The target is a DUF4232 domain-containing protein from Brachybacterium, possibly just one domain of it. Its site spans strands and neighboring loops, mixing hydrophobic side chains, exposed backbone and aspartates.

Target sequence: MKELSFDETAPVADELVVEVVAVDSVTAGRDIPGEVRGPAVKVQIQVENVGDRPVDTSGASVNLTYGDDDRIPAPAVVDDTSAVLPFSLEPGDTAVATYTFSVPLDYAGNVRIMVDVLAEEPDVVFTGPRP

Starting design, a 68-residue minibinder: HEPFTPEELDALGAYLFRRVEATRRKIKAIEKNKGLSPEERALRIAGLQANLQIVIYQILRRLADRQQ

Predicted structure:
Amino acid sequence: MKELSFDETAPVADELVVEVVAVDSVTAGRDIPGEVRGPAVKVQIQVENVGDRPVDTSGASVNLTYGDDDRIPAPAVVDDTSAVLPFSLEPGDTAVATYTFSVPLDYAGNVRIMVDVLAEEPDVVFTGPRP
Amino acid sequence: HEPFTPEELDALGAYLFRRVEATRRKIKAIEKNKGLSPEERALRIAGLQANLQIVIYQILRRLADRQQ
């Protein structure tokens, strides 16, 4: 597991480079039944295939925890800006995944963004202040 | 704006099916992974479920936009 700040980049195997391109404070809660509008953190993760073969990114996922030592899972909120990685990322291509996570407005500590892009590799963890 | 063709609807269905299958396979692998704590397992499963929710939302939105 690599632990990085928001302005660092993460090579994963010889195949991918992962980075956070945005971490923003937003108000979320839109077109999903049962969803409540509330404070959230929107995260944009860029993944580039720097290898020479297509990479299977179909099982990739992003999570956010907050509360520092408490590692509180933030519920995901889906809206019009949400985007998953493609099934496959061709050599030289990039893709941006966008996720929104519910985080209380009064939480002022760090958030931890866990990016799982390849099953046989450790997750990449980006840590930084709540925006 | 044009209604969806049968070919377009078939492609959306196929895309959704592929996403569901990929998600199910990853969740099964996570459930069988004895090296994960219950908390780690729950977090990873939640992330995969969020991915599928995004896919479903985008498909439903495309269908709704064409009907207007």
């Amino acid at each position: 597991m690599k632990e990085l700040s928001f302005d660092e980049t993460a090579p994963v195997a010889d195949e991918l480079v992962v980075e956070v391109v945005a971490v923003d404070s937003v108000t979320a809660g839109r077109d999903i039944p049962g969803e409540v509008r509330g404070p959230a953190v929107k995260v944009q993760i860029q993944v580039e295939n720097v290898g020479d073969r297509p990479v299977d990114t179909s099982g990739a996922s992003v999570n956010l925890t907050y509360g520092d030592d408490d590692r509180i899972p933030a519920p995901a909120v889906v809206d019009d800006t949400s985007a998953v990685l493609p099934f496959s990322l061709e050599p030289g291509d990039t893709a941006v995944a966008t996720y929104t996570f519910s985080v209380p407005l009064d939480y002022a500590g760090n958030v931890r963004i866990m990016v799982d892009v390849l099953a046989e590799e450790p997750d990449v963890v980006f840590t930084g202040p709540r925006p | 704006h044009e209604p969806f063709t049968p070919e377009e609807l078939d492609a959306l269905g196929a895309y959704l099916f592929r996403r569901v299958e990929a998600t199910r396979r990853k969740i099964k692998a996570i459930e069988k992974n004895k090296g994960l704590s219950p908390e780690e397992r729950a977090l990873r499963i939640a992330g995969l479920q969020a991915n599928l929710q995004i896919v479903i939302y985008q498909i439903l939105r495309r269908l709704a936009d064409r009907q207007q």

The binder's first helix lies by target Phe87 and Gly59, while its second runs from target Asp116 and Asn63 past Tyr99 to Asp80. All structures and outcomes here are computed, and none is measured. Each variant modifies the incumbent, the best design so far. Edited residues are the binder's, and their contact partners are the target's.

## Variant 1: L43S

Leu43 packs against Asn63, Thr65 and Met114. With serine, predicted binding is reduced. Only the backbone hydrogen bond to Asn63 survives, suggesting that this patch needs a larger nonpolar side chain.

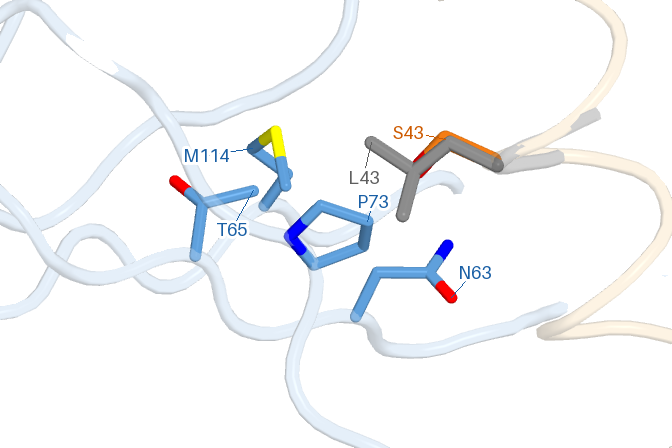
L43S near target Asn63, Thr65 and Met114, with the old side chain gray, the new one orange and target residues blue. Dashes in these pictures mark polar contacts in a single prediction; only those that persist from model to model count as bonds in the text.

## Variant 2: R44K

Arg44 forms salt bridges with Asp116 and Asp123. The predicted effect is positive, making this the incumbent. Lysine keeps both bridges, so the contacts leave the gain unexplained.

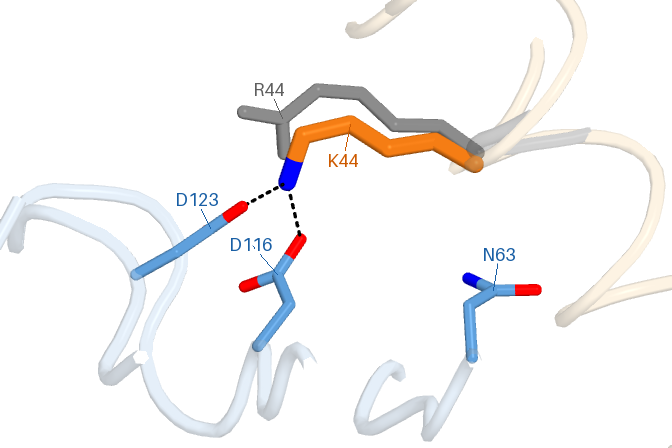
R44K beside target Asp116 and Asp123.

## Variant 3: R18E + K44R + L48Y

Arg18 rests on Phe87, Lys44 bridges the two aspartates, and Leu48 touches Ser61. The variant underperforms badly in silico. Tyr48 hydrogen-bonds to Gly59 and Asp116, while binder Lys26 loses its Asp116 bridge. Competition for that aspartate may contribute, as may undoing R44K.

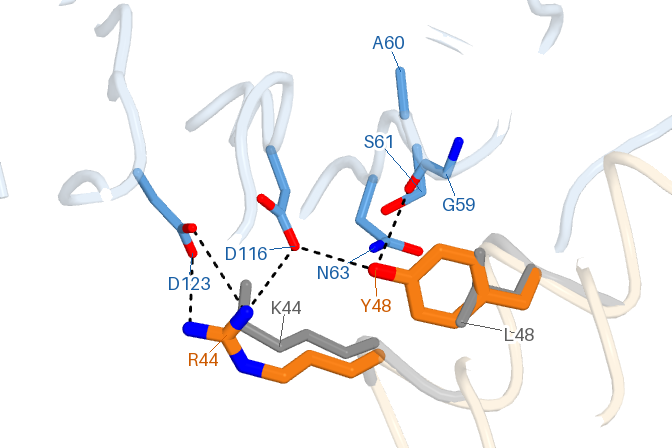
L48Y and K44R near target Gly59, Ser61, Asp116 and Asp123.

## Variant 4: Y15L + N51G + I54F

Tyr15 contacts Phe87, Asn51 hydrogen-bonds to Tyr99 and the Ala60 backbone, and Ile54 nestles among Val78, Ser82, Val84 and Tyr99. A large predicted loss follows, with no reliable binding pose. Glycine cannot make those side-chain bonds and phenylalanine may crowd the site, but neither is tested alone.

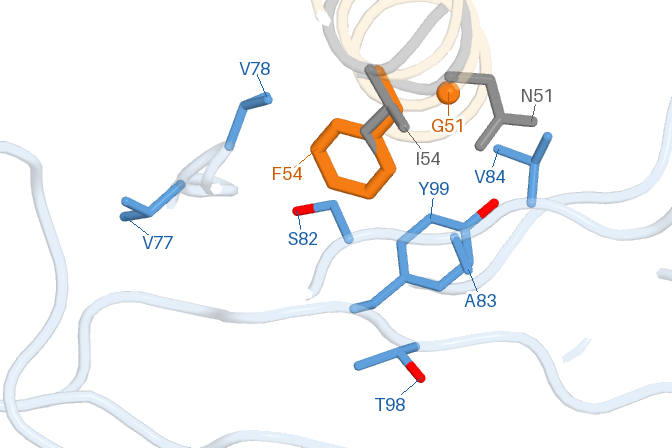
I54F and N51G near target Val78, Val84 and Tyr99.

## Variant 5: A29L + A46S + R61K

Ala29 has no consistent partner, Ala46 grazes Asn63, and Arg61 now only brushes Asp80. Predicted binding is improved, and all three edits join the incumbent. Lys61 packs against Asp80, while Leu29 and Ser46 just skim Ala119 and Asn63. These modest changes single out no cause.

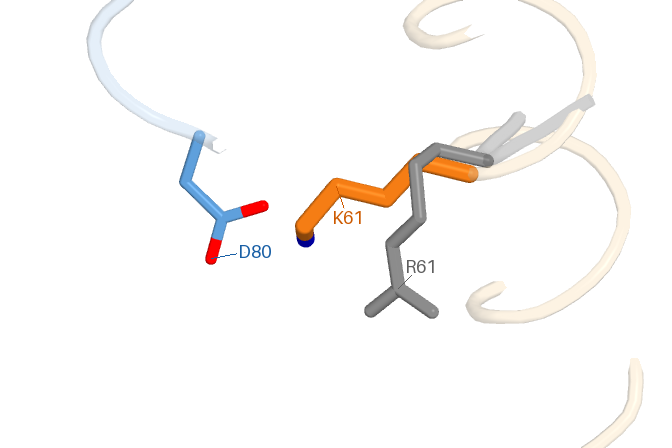
R61K beside target Asp80.

## Variant 6: K44R + S46A + K61R

Lys44 pairs with Asp116 and Asp123, Ser46 skims Asn63, and Lys61 meets Asp80. Reverting them has a strongly negative predicted effect. Arg44 keeps both bridges and Arg61 forms one with Asp80, although binder Leu43 loses touch with Pro73. More salt bridges need not mean a better design.

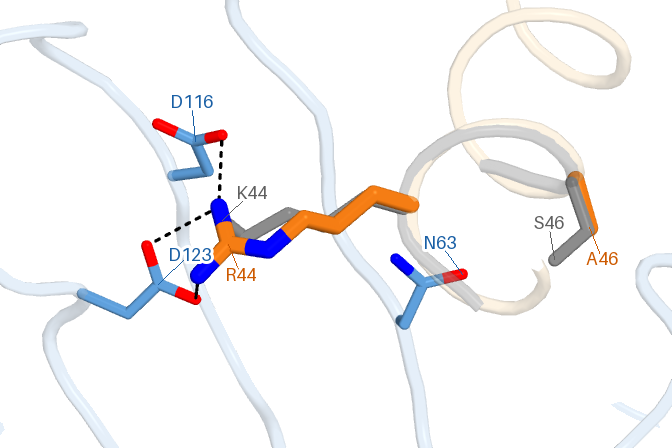
K44R and S46A near target Asn63, Asp116 and Asp123.

## Variant 7: A22F + N51Q + Y57H

Ala22 touches Ser58, Asn51 bonds to Ala60 and Tyr99, and Tyr57 lies along Arg30, Val78, Asp79 and Asp80. Predicted binding is sharply reduced. Phe22 and His57 retain most contacts, but Gln51 trades both hydrogen bonds for one to the Ser58 backbone. Glutamine may be too long here, though binder Lys26 also loses its Asp116 bridge.

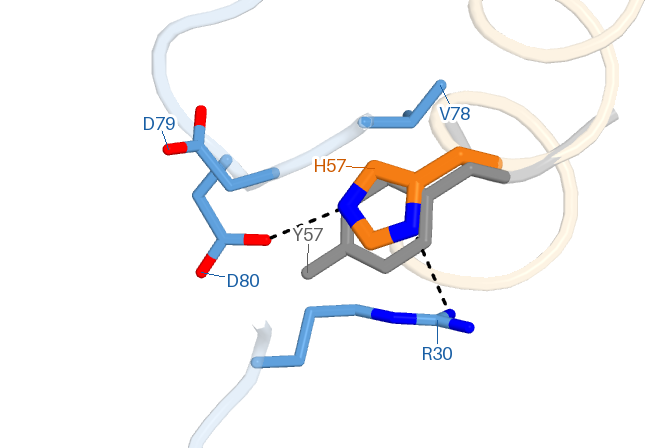
Y57H near target Arg30, Val78, Asp79 and Asp80.

## Variant 8: K26Y + G47F + L48S

Lys26 engages Gly59 and Asp116, the Gly47 backbone bonds to Asn63, and Leu48 covers Ser61. The result is a large predicted loss. Tyr26 replaces the salt bridge with hydrogen bonds, and Ser48 has no lasting contact. Phe47 settles on Asn63 and Pro73, possibly displacing binder Leu43, which lets go of Asn63 and Met114.

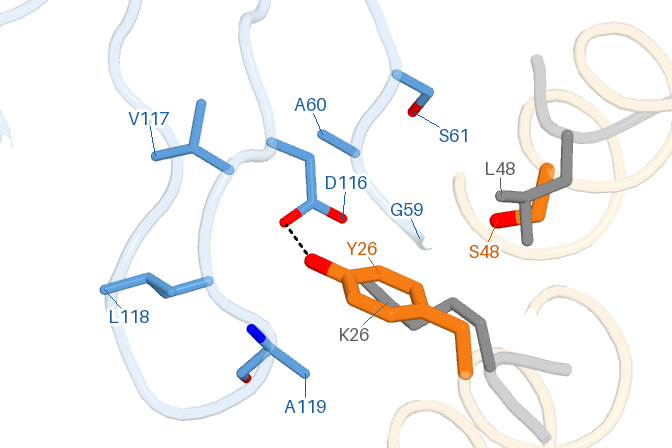
K26Y and L48S near target Gly59, Ser61, Asp116 and Ala119.

## Variant 9: R19E + K26T + A50W

Arg19 hydrogen-bonds to the Leu85 backbone, Lys26 holds Gly59 and Asp116, and Ala50 grazes Ala76. This combination underperforms by a wide margin in silico. Trp50 packs against Ala76 and Val78, but the polar links from positions 19 and 26 vanish. Removing two positive charges probably suits this acidic target poorly.

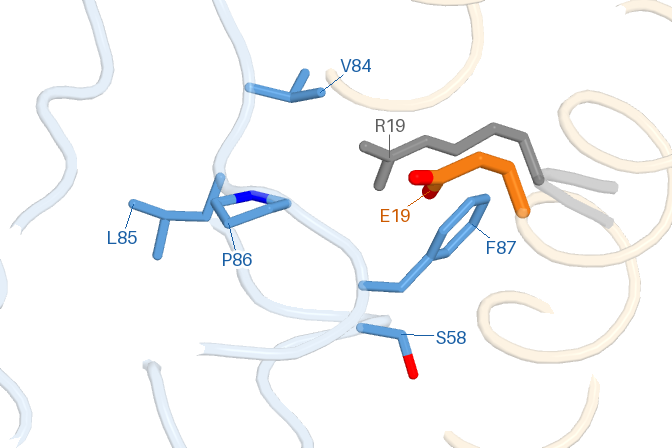
R19E near target Leu85 and Phe87.

## Variant 10: K26R

Lys26 bonds to the Gly59 backbone and pairs with Asp116. Predicted binding is essentially unchanged, so the incumbent stays. Arginine preserves both interactions and reaches Ala119, suggesting that either long cation serves.

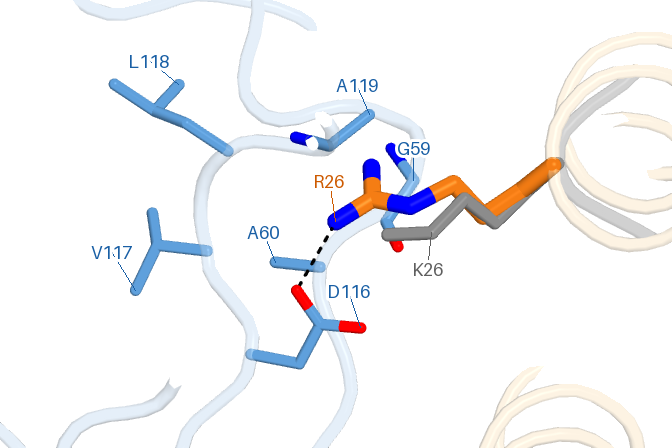
K26R near target Gly59, Asp116 and Ala119.

## Variant 11: R18H + E40K + A50L

Arg18 leans on Phe87, Glu40 has no regular partner, and Ala50 sits just by Ala76. The predicted effect is negative. His18 keeps Phe87, Lys40 bridges to Asp123, and Leu50 reaches Ala76, Tyr99 and Phe101. However, binder Lys26 loses its bonds to Gly59 and Asp116, which may outweigh these additions.

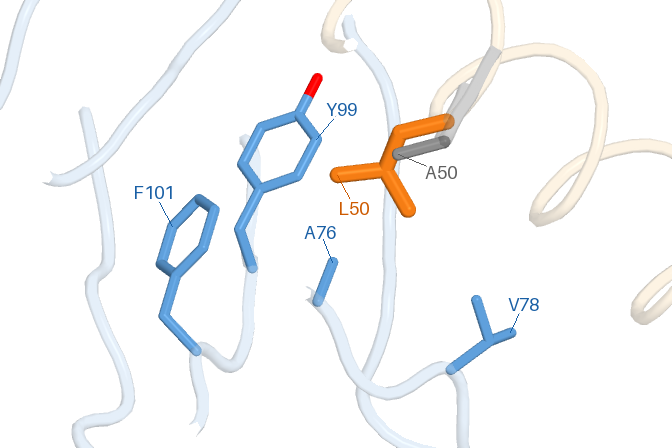
A50L near target Ala76, Tyr99 and Phe101.

## Variant 12: R19L + L43F + K61L

Arg19 contacts Leu85 and Phe87, Leu43 covers Asn63, Thr65, Pro73 and Met114, and Lys61 touches Asp80. Predicted binding is greatly reduced, and the complex cannot be placed with confidence. Lost positive charge or crowding at position 43 could be responsible.

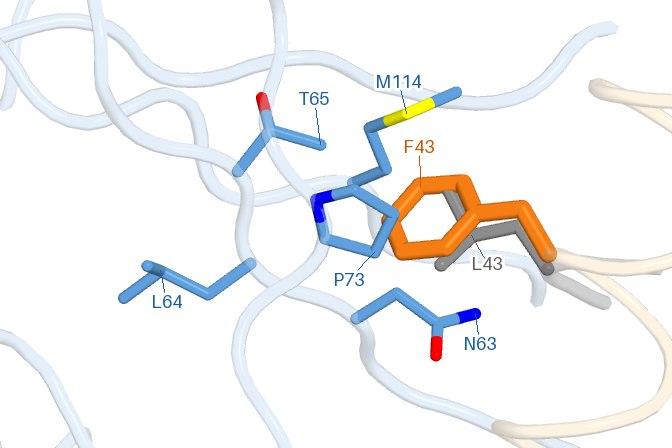
L43F near target Asn63, Thr65, Pro73 and Met114.

## Variant 13: K26Q + A50Y + Q53I

Lys26 links Gly59 and Asp116, while Ala50 and Gln53 brush Ala76 and Val78, respectively. The variant underperforms in silico. Ile53 remains peripheral, and Tyr50 packs widely, bonding to the backbones of Val77 and Thr100. That apparently cannot offset losses such as the salt bridge, which neutral Gln26 cannot form.

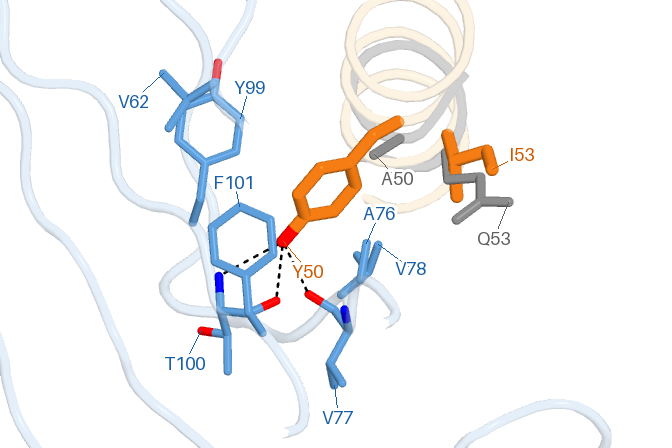
A50Y and Q53I near target Val77, Val78, Tyr99 and Thr100.

## Variant 14: K28E

Lys28 makes no sustained contact with the target. The predicted effect is neutral, and the edit is not kept. Glu28 also lacks a partner, which probably explains why reversing the charge matters so little.

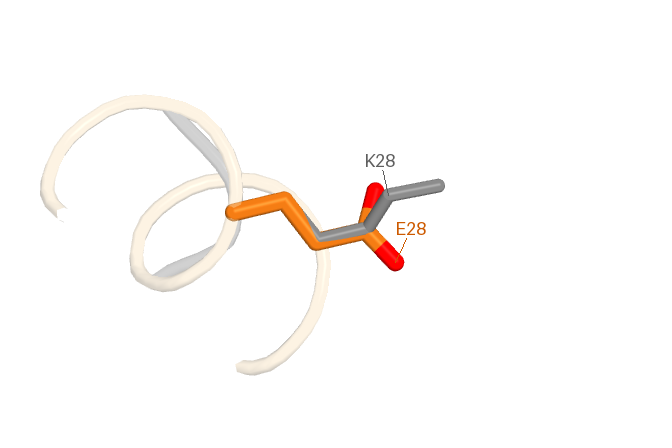
K28E, with no target residue close enough to draw.

## Variant 15: R18Y + A22V + Q53L

Arg18 touches Phe87, Ala22 touches Ser58, and Gln53 skims Val78. Together the edits bring a predicted loss. All three keep their partners, but binder Leu43 loses Met114 and binder Asn51 stops packing against Tyr99. A small shift in the helices' seating could be the reason.

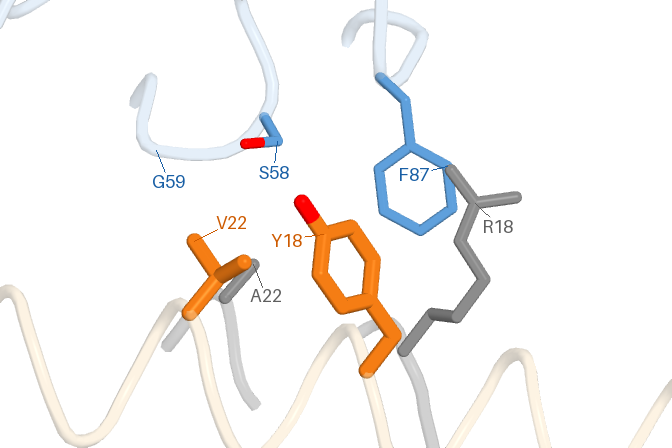
R18Y and A22V near target Ser58 and Phe87.

## Variant 16: Q53E

Gln53 sits at the fringe of Val78. Predicted binding stays about level, leaving the incumbent in place. Glutamate is equally marginal, so this position appears able to tolerate a charge.

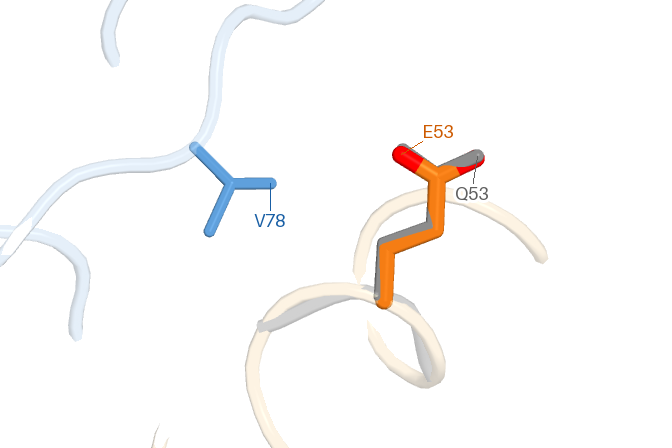
Q53E beside target Val78.

## Variant 17: T23V + K26R + A50T

Thr23 has no stable partner, Lys26 engages Gly59 and Asp116, and Ala50 grazes Ala76. This variant outperforms the incumbent in silico and replaces it. Val23 stays off the interface, Arg26 adds Ala119, and Thr50 packs against Ala76 and Tyr99. Since K26R alone was neutral, compact packing by threonine is a plausible contributor, though it is not isolated.

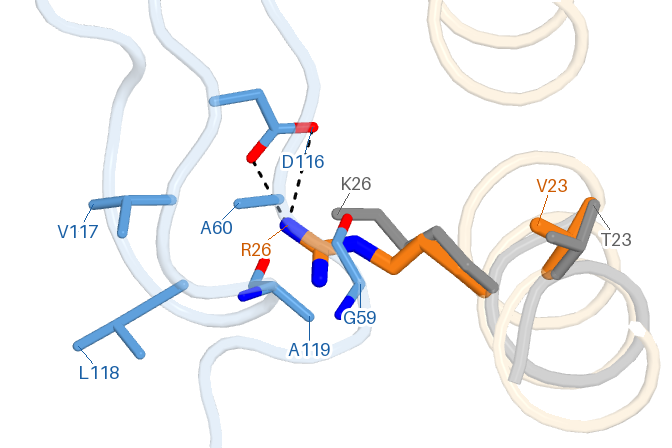
K26R and T23V near target Gly59, Asp116 and Ala119.

## Variant 18: R26E + L43V + G47E

Arg26 pairs with Asp116, Leu43 covers Asn63, Pro73 and Met114, and Gly47 lies close to Ser61, Val62 and Asn63. The predicted loss is large. Glu47 hydrogen-bonds to Ser61 and Asn63, but Val43 hardly reaches the target and Glu26 forfeits the salt bridge. Repulsion from Asp116 probably compounds the lost packing.

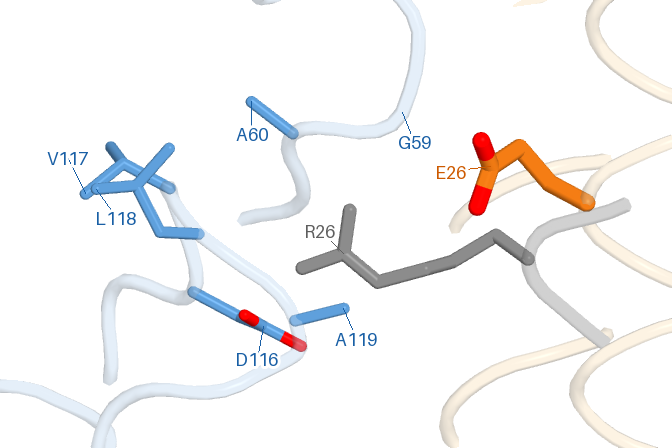
R26E near target Gly59 and Asp116.

## What this target wants

The overall best is variant 17, which carries T23V + K26R + A29L + R44K + A46S + A50T + R61K. It has a confidently modelled interface and far outperforms the starting design in silico.

Final sequence: HEPFTPEELDALGAYLFRRVEAVRRRIKLIEKNKGLSPEERALKISGLQTNLQIVIYQILKRLADRQQ

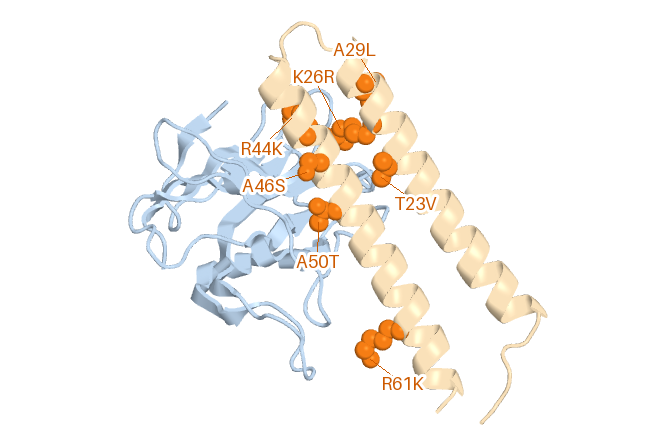
The final complex, with the target pale blue, the binder pale orange and side chains changed from the start as orange spheres.

The predictions favor positive charge facing the target's Asp116 and Asp123: lysine or arginine at binder position 26, and preferably lysine at 44. They also favor leucine at 43, against target Asn63, Pro73 and Met114.

Other preferences rest on combined edits and are less certain. In the binder's second helix, keep Gly47 small, Asn51 for hydrogen bonds, and Leu48, Thr50 and Ile54 for packing, with Tyr57 and Lys61 facing target Asp80. Binder Gln58, never edited, bonds to the target's Ser82 backbone. In the first helix, Tyr15, Arg18 and Arg19 cover target Phe87, with Arg19 also bonding to the Leu85 backbone.

The predictions argue against shrinking binder position 43, removing the charge at 26, or trading established interactions for bulky side chains at 47, 48 or 50. Binder positions 28 and 53 each tolerate glutamate, with no predicted gain.